A minibinder for a Yersinia single-strand binding protein

Our target is a single-strand binding protein family protein from Yersinia.

Target sequence: MFAHNNVTLIGNLGGDRKIKTNEHTGEIVGLTLSLGVSKRIPDPNNEGQWIDGADWFQLFISSKNRSFEFLKKHALKGTMITVAGYLRRETWDSKTRKDENGNPMQDSRLDVAPTDIKILRFAKVQDNETPPVDPAEEETASDGQQHGDAGLPTQSPEEQNQADEHYSQNL

Starting binder sequence: SEEDRVDELLDELLAIIQKESGDDEEIHAEFFDFAEEVYEKLKSGELTPEEAKRRIRRFLRRFLRRVRRR

Predicted complex (target, then binder):
């Protein structure tokens, strides 16, 4: 028997990561991300035309994941990430639906279970007035990071919005 | 704390990278790999905060030398 279960996603975060805690102990157990993956969809107003849309994925990253602390700090709205993982079906007993014998019916959903996450583009810093500084020579990192608007399909609505067209930076 | 100072230096390094190189995905990914390794080794005890600071300063020097030669 041969089995394979792998998912790869590239997209942008729709918001800042949200810290999740155990409600009984108060301990941090992980964080969640809302990842938008751009796609083309048929234009409802122009037959034969296509517009930009997105699929939205909710991801859970355990506090034991080696990237957790980095994502806790840097997984901000607009950050571009790549995700490797697999599909996991979660099932549970329905609280309300029952079969012919009175047994609860099952509810389910498919989740993307991340195994590896990388940042491909950090959210932009709004303030660019800070001069270049060699951290080895001084302690000048007192400025806070500003969130950036880094080409995210920011409205997260079903309505189309053209994804940012980015040029390769000349190097 | 000393770990907070490492975080501050990484923030400054990222700000400099964004100022000098904009949205260049290659350097952003290089920075991500570097920064994640620093955090991982700090957590495991393989790096001290002082060793981590030295690595950050070295990364910055190499990056600036590369940018200023363009």
């Amino acid at each position: 028997m041969f089995a394979h279960n792998n998912v790869t996603l590239i997209g942008n975060l729709g918001g800042d990561r949200k810290i999740k805690t155990n409600e009984h102990t108060g301990e941090i157990v992980g964080l969640t991300l809302s990842l938008g993956v751009s796609k083309r969809i048929p234009d409802p107003n122009n037959e034969g035309q296509w517009i930009d849309g997105a699929d939205w994925f909710q991801l859970f990253i355990s506090s034991k994941n080696r990237s957790f602390e980095f994502l806790k700090k840097h997984a901000l709205k607009g950050t571009m990430i790549t995700v490797a993982g697999y599909l996991r079906r979660e099932t549970w007993d329905s609280k309300t639906r029952k079969d012919e014998n009175g047994n609860p019916m099952q509810d389910s959903r498919l989740d993307v279970a991340p195994t590896d996450i990388k940042i491909l583009r950090f959210a932009k810093v709004q303030d660019n007035e800070t001069p270049p500084v060699d951290p080895a020579e001084e302690e000048t990192a007192s400025d806070g990071q500003q969130h950036g608007d880094a080409g995210l399909p920011t409205q997260s609505p079903e309505e189309q919005n053209q994804a940012d067209e980015h040029y390769s930076q000349n190097l | 704390s000393e770990e907070d100072r490492v975080d501050e230096l990484l923030d400054e390094l990222l700000a400099i990278i964004q100022k000098e190189s904009g949205d260049d995905e290659e350097i952003h990914a290089e920075f991500f790999d570097f920064a994640e390794e620093v955090y991982e080794k700090l957590k495991s005890g393989e790096l001290t905060p002082e060793e981590a600071k030295r690595r950050i300063r070295r990364f910055l020097r190499r990056f600036l030398r590369r940018v200023r030669r363009r």

All the structures and binding effects we discuss are predicted by computer, and none has been measured at the bench.

We begin in the binder's second helix with F32→I, which is predicted to be harmful. The phenylalanine lies against the target's F70, I117, K118, I119 and F122, whereas the variant finds no reliable binding position. Isoleucine is also hydrophobic, so its shorter, branched shape may be the trouble. We keep the starting design as the parent sequence, the best so far, on which each variant is built and against which it is judged.

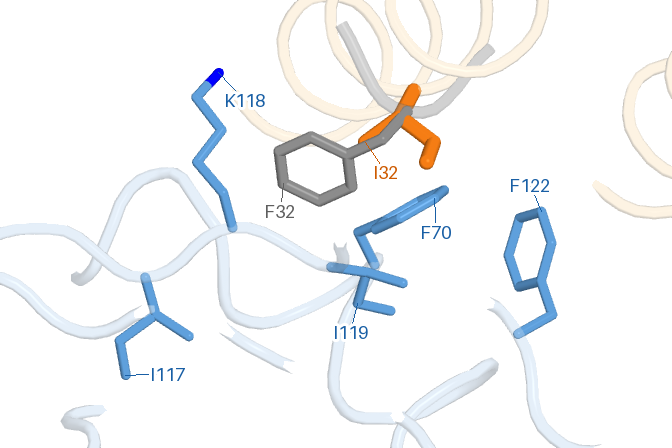
F32→I beside target F70, I117, K118, I119 and F122, with the old side chain gray, the new one orange and target residues blue. Here and below, any dashes link polar atoms that lie close in one sampled model; some don't hold up in repeat predictions, and the text doesn't count them.

One turn back, H28→F is expected to hurt badly. Histidine rests against target R121 and F122 and hydrogen-bonds to the F122 backbone. Phenylalanine offers a ring but cannot make that bond, which may be why the complex becomes uncertain.

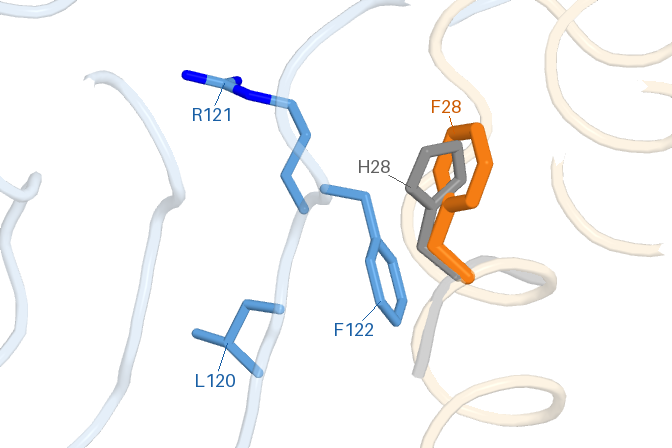
H28→F, laid onto the parent's pose, near target L120, R121 and F122.

R57→H/R70→S, in the binder's third helix and at its very end, is predicted to be harmless but no improvement. The binder shifts, yet neither position holds a steady target contact before or after. The parent sequence stays.

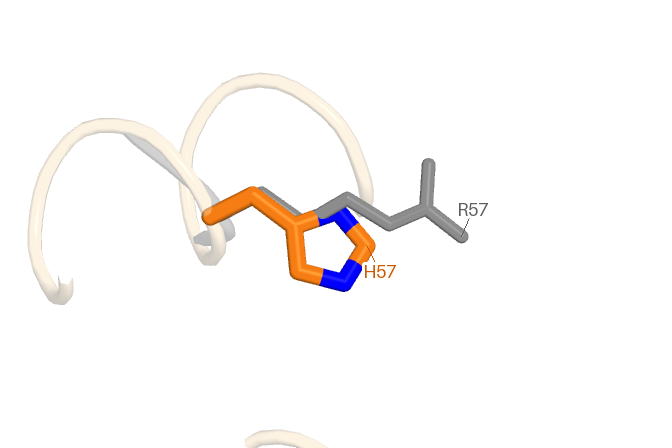
R57→H, with no target residue close enough to draw.

With D23→S, in the loop between the first two helices, the modelled interaction gets much weaker. Aspartate sits against target R121 and forms a salt bridge with K124. Serine leaves no convincing arrangement, perhaps because these basic neighbors favor a negative charge.

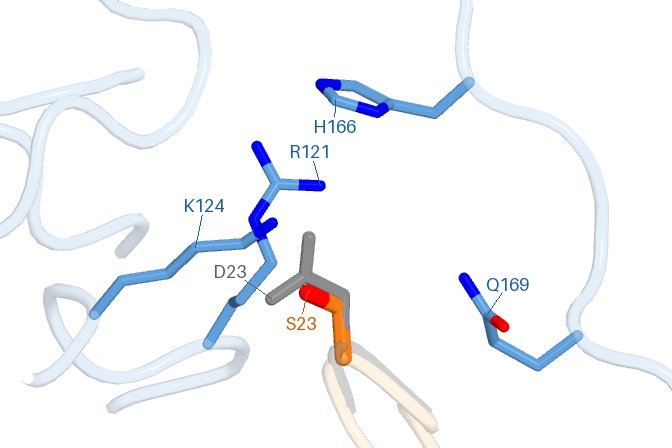
D23→S, laid onto the parent's pose, near target R121, K124, H166 and Q169.

In the first helix, E12→R is predicted to be helpful. Glutamate has no steady partner, but the longer arginine reaches the target's C-terminal end, touching N170 and L171 and hydrogen-bonding to the N170 backbone. The binder also shifts, and its E20 gains a hydrogen bond to target Y167, so the benefit may extend beyond one side chain. This becomes the parent sequence.

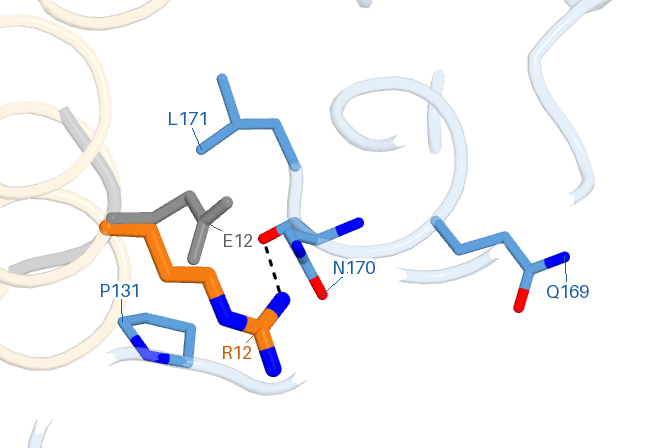
E12→R with target P131, Q169, N170 and L171.

Next comes I16→L/H28→I, predicted to be very damaging. In the parent, I16 touches target Y167 and H28 makes its backbone hydrogen bond, while the variant cannot be placed with confidence. We cannot separate the two swaps here, but a second hydrophobic replacement for H28 makes that lost bond a suspect.

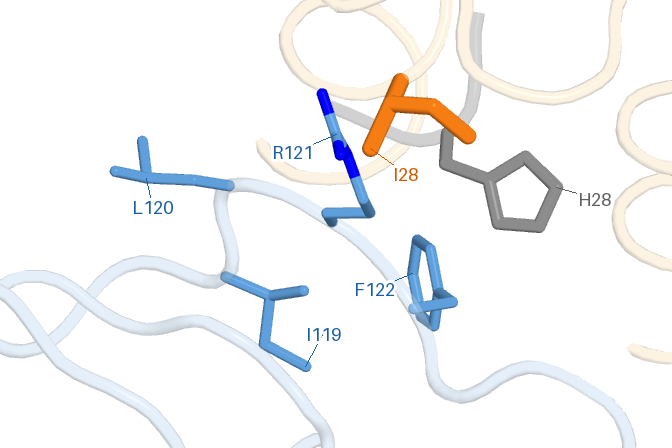
H28→I with target I119, L120, R121 and F122.

For E25→Q, near the start of the second helix, the modelled interaction gets stronger. Glutamate leans on target L120 and forms a salt bridge with R121, whereas glutamine only grazes M80 and L120. The contacts do not explain the gain, though a neutral group may be more comfortable beside those hydrophobic residues. We carry Q25 forward.

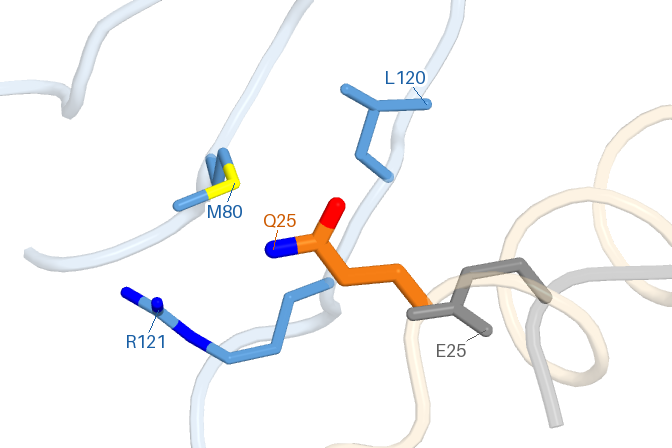
E25→Q with target M80, L120 and R121.

I16→F/Q18→W/L60→M/R68→S, spread over the first and third helices, is expected to hurt a great deal. Tryptophan covers target R121 through K124 but gives up glutamine's hydrogen bond to the A123 backbone. Position 16 moves from target Y167 to P131, position 60 moves from L171 to P131 and P132, and position 68 loses its salt bridge with D164. The binder shifts, trading contacts elsewhere too, and no single swap can take the blame.

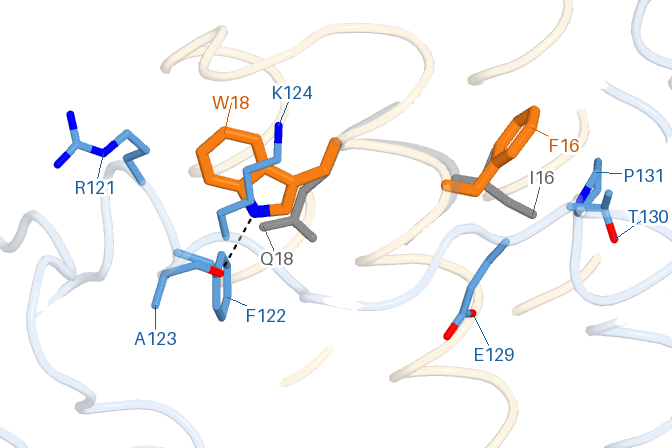
Q18→W and I16→F with target R121 to K124 and E129 to P131.

Back in the loop, D23→W is predicted to be severely harmful. Aspartate lies against target R121, and with tryptophan no dependable complex emerges. A small side chain and a large one have now both fared poorly, suggesting that the charge or particular shape of aspartate matters.

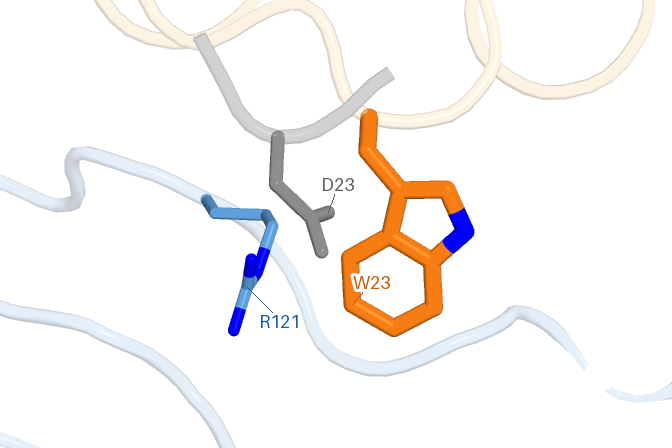
D23→W beside target R121.

F31→R, in the second helix, makes the modelled interaction far weaker. The binder's phenylalanine meets target F122, and with arginine the placement becomes doubtful. A charged group is probably a poor substitute in this hydrophobic contact.

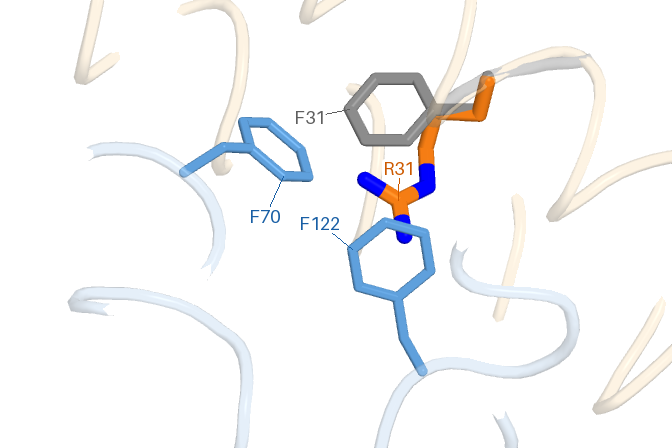
F31→R, laid onto the parent's pose, near target F70 and F122.

Now take R12→A/L64→K, which is predicted to be highly damaging. Alanine touches target P135 in place of arginine's contacts with N170 and L171, and lysine loses leucine's contact with D164. As the binder shifts, its L9, I16 and R57 also let go of the target's tail. That broad loss plausibly explains the result, though either swap could cause it.

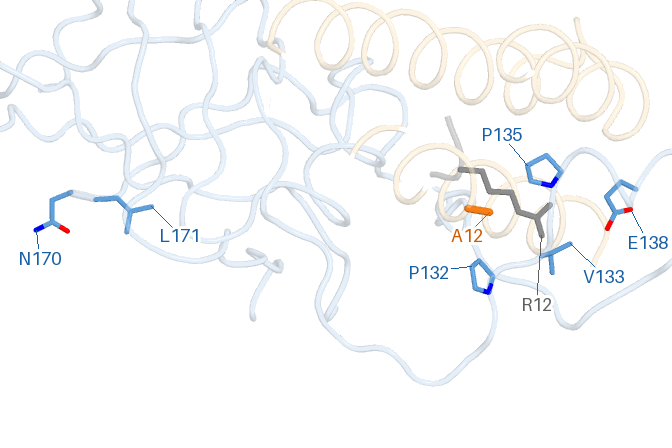
R12→A with target P132, V133, P135, E138, N170 and L171.

F31→L is expected to hurt. Leucine still touches target F122, but the binder moves, losing the salt bridge from its E36 to target R66 and the hydrogen bond from its R57 to the L171 backbone. Leucine seems to preserve the hydrophobic character while missing the fit of the ring.

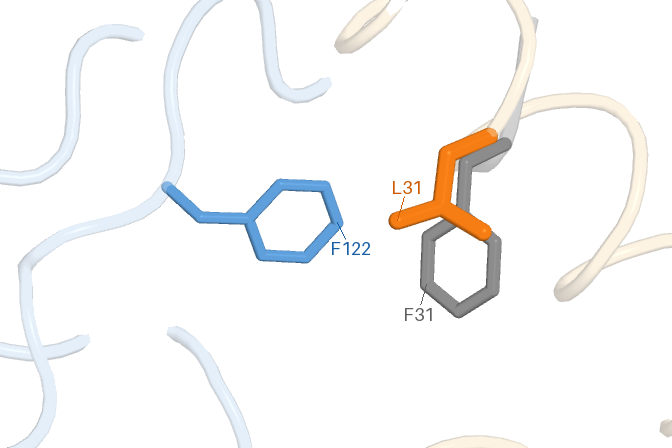
F31→L beside target F122.

In the same helix, A29→L/F32→N is predicted to be advantageous. Alanine only brushes target I119 and L120, while leucine settles against K118 and L120. Asparagine keeps all of phenylalanine's neighbors except I117 and adds a hydrogen bond to the I119 backbone, something isoleucine could not offer. Elsewhere, binder H28 gains contact with target L120, Y39 hydrogen-bonds to K73, and E36 trades its R66 salt bridge and S67 packing for contact with F70. Either swap or both may be responsible, and the pair enters the parent sequence.

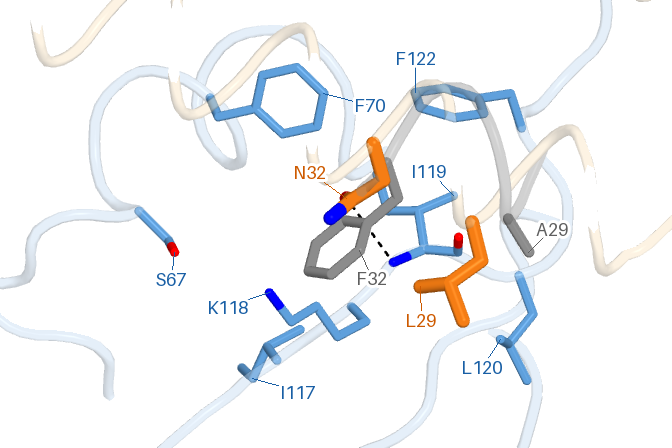
F32→N and A29→L with target S67, F70, I117 to L120 and F122.

With A52→G, in the third helix, the modelled interaction is essentially unchanged. Neither residue steadily touches the target, and we keep the alanine.

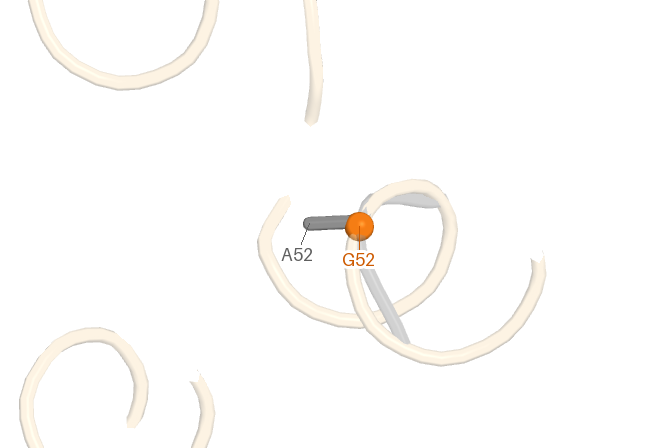
A52→G, with no target residue close enough to draw.

A15→V, in the first helix, is predicted to be tolerated. Alanine just skims target N128, while valine rests against V125. The new hydrophobic contact brings no clear gain, so the parent sequence stands.

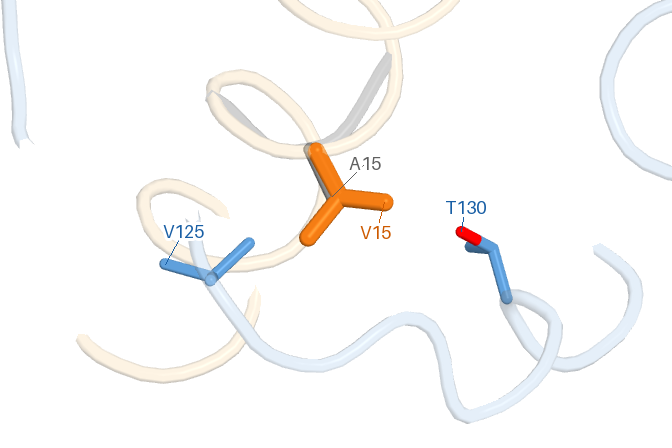
A15→V with target V125 and T130.

D7→E/A15→V/K19→R/F34→L is expected to help. In the first helix, the longer glutamate keeps the salt bridge with target K73 and also lies against it, and valine again meets V125. Arginine hydrogen-bonds to the T130 backbone, where lysine had no steady partner. Position 34, in the second helix, makes no lasting contact either way. The binder shifts, with its I16 leaving target Y167, its Y39 meeting E69 and its E36 nearing the like-charged D116. Since valine alone made little difference, the gain probably needs one or more of the other swaps. We keep all four.

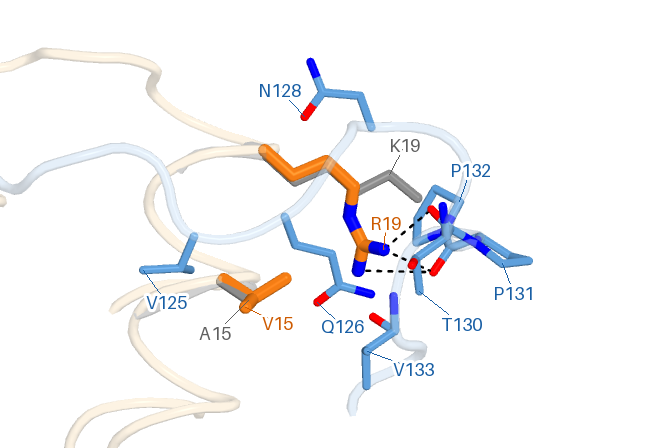
K19→R and A15→V with target V125, Q126, N128 and T130 to V133.

D33→N/A35→G, in the second helix, is predicted to be harmless, with no clear benefit. The salt bridge to target K118 becomes a hydrogen bond, and glycine keeps only a light touch on F70. In the shifted complex, binder K43 loses its salt bridge with target E69, but R19 gains one with D127 and E36 moves away from D116. These changes may offset one another, and we leave the parent sequence as it is.

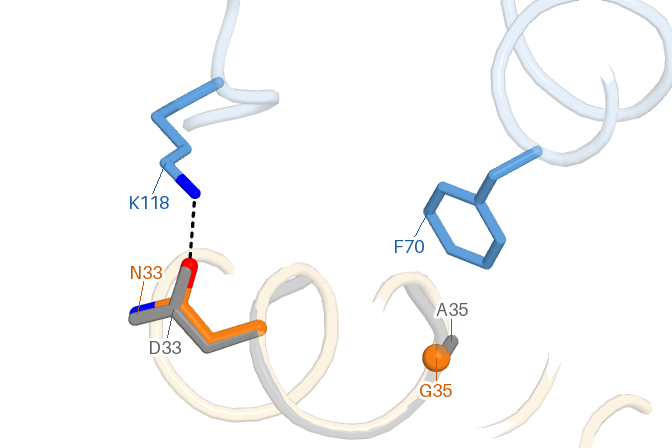
D33→N and A35→G with target F70 and K118.

For I16→L on its own, the modelled interaction stays about the same. The contact slides from target V133 to P132 as the binder shifts, and binder R12 takes up V133. We do not adopt the swap. Its mildness here, although in a newer parent, points toward H28→I as the problem in the earlier pair.

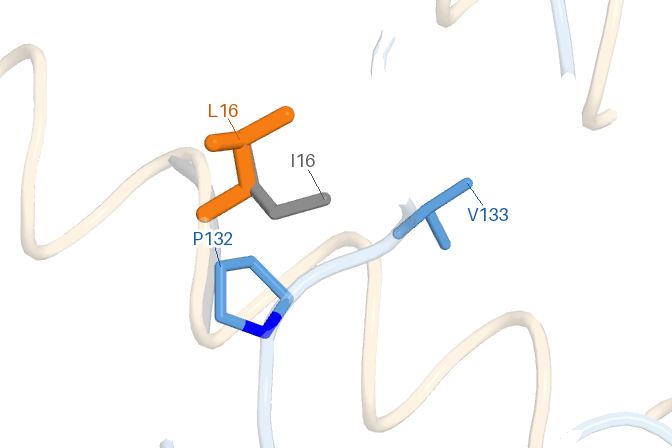
I16→L with target P132 and V133.

The best design overall therefore carries D7→E/E12→R/A15→V/K19→R/E25→Q/A29→L/F32→N/F34→L. It is predicted to bind far better than the starting design, and its interface is modelled with confidence.

Final binder sequence: SEEDRVEELLDRLLVIIQRESGDDQEIHLEFNDLAEEVYEKLKSGELTPEEAKRRIRRFLRRFLRRVRRR

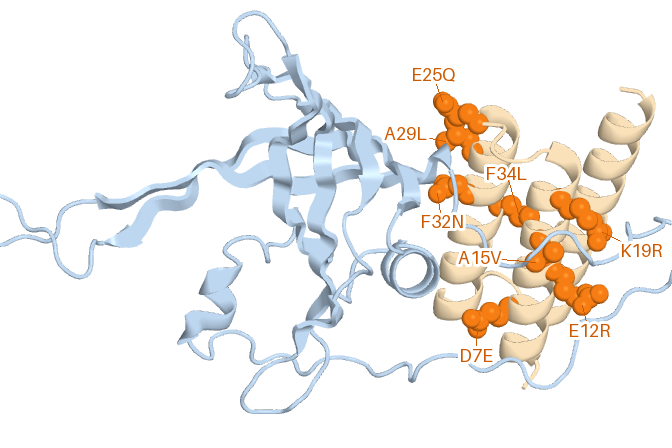
The final complex, with the target pale blue, the binder pale orange and side chains that differ from the start as orange spheres.

So what does this target want? The predictions favor a binder whose second helix covers target F70 and the stretch from K118 to F122, combining hydrophobic packing with hydrogen bonds to the backbone. Binder H28 bonds to the F122 backbone, F31 supplies an aromatic ring against F122, and L29 with N32 adds packing and a bond to the I119 backbone. Position 23 favors aspartate beside target R121, while position 25 prefers glutamine to glutamate.

Around that center, the modelled binder pairs charges: its E7 and D11 with target K73, D33 and E36 with K118, E36 and E40 with R66, and K43 with E69. Its L14 and V15 give hydrophobic cover to target V125, while Q18 and R19 bond to the backbone at A123, V125 and T130. Most of these were never tested alone. Arginine is favored at binder position 12, although the tail contacts it first made are absent from the final interface.

The predictions argue against hydrophobic replacements for the binder's H28, serine or tryptophan at 23, arginine or leucine at 31, and isoleucine at 32. They also caution against judging a swap by its contacts alone, since a variant can give up a salt bridge and still be expected to bind better.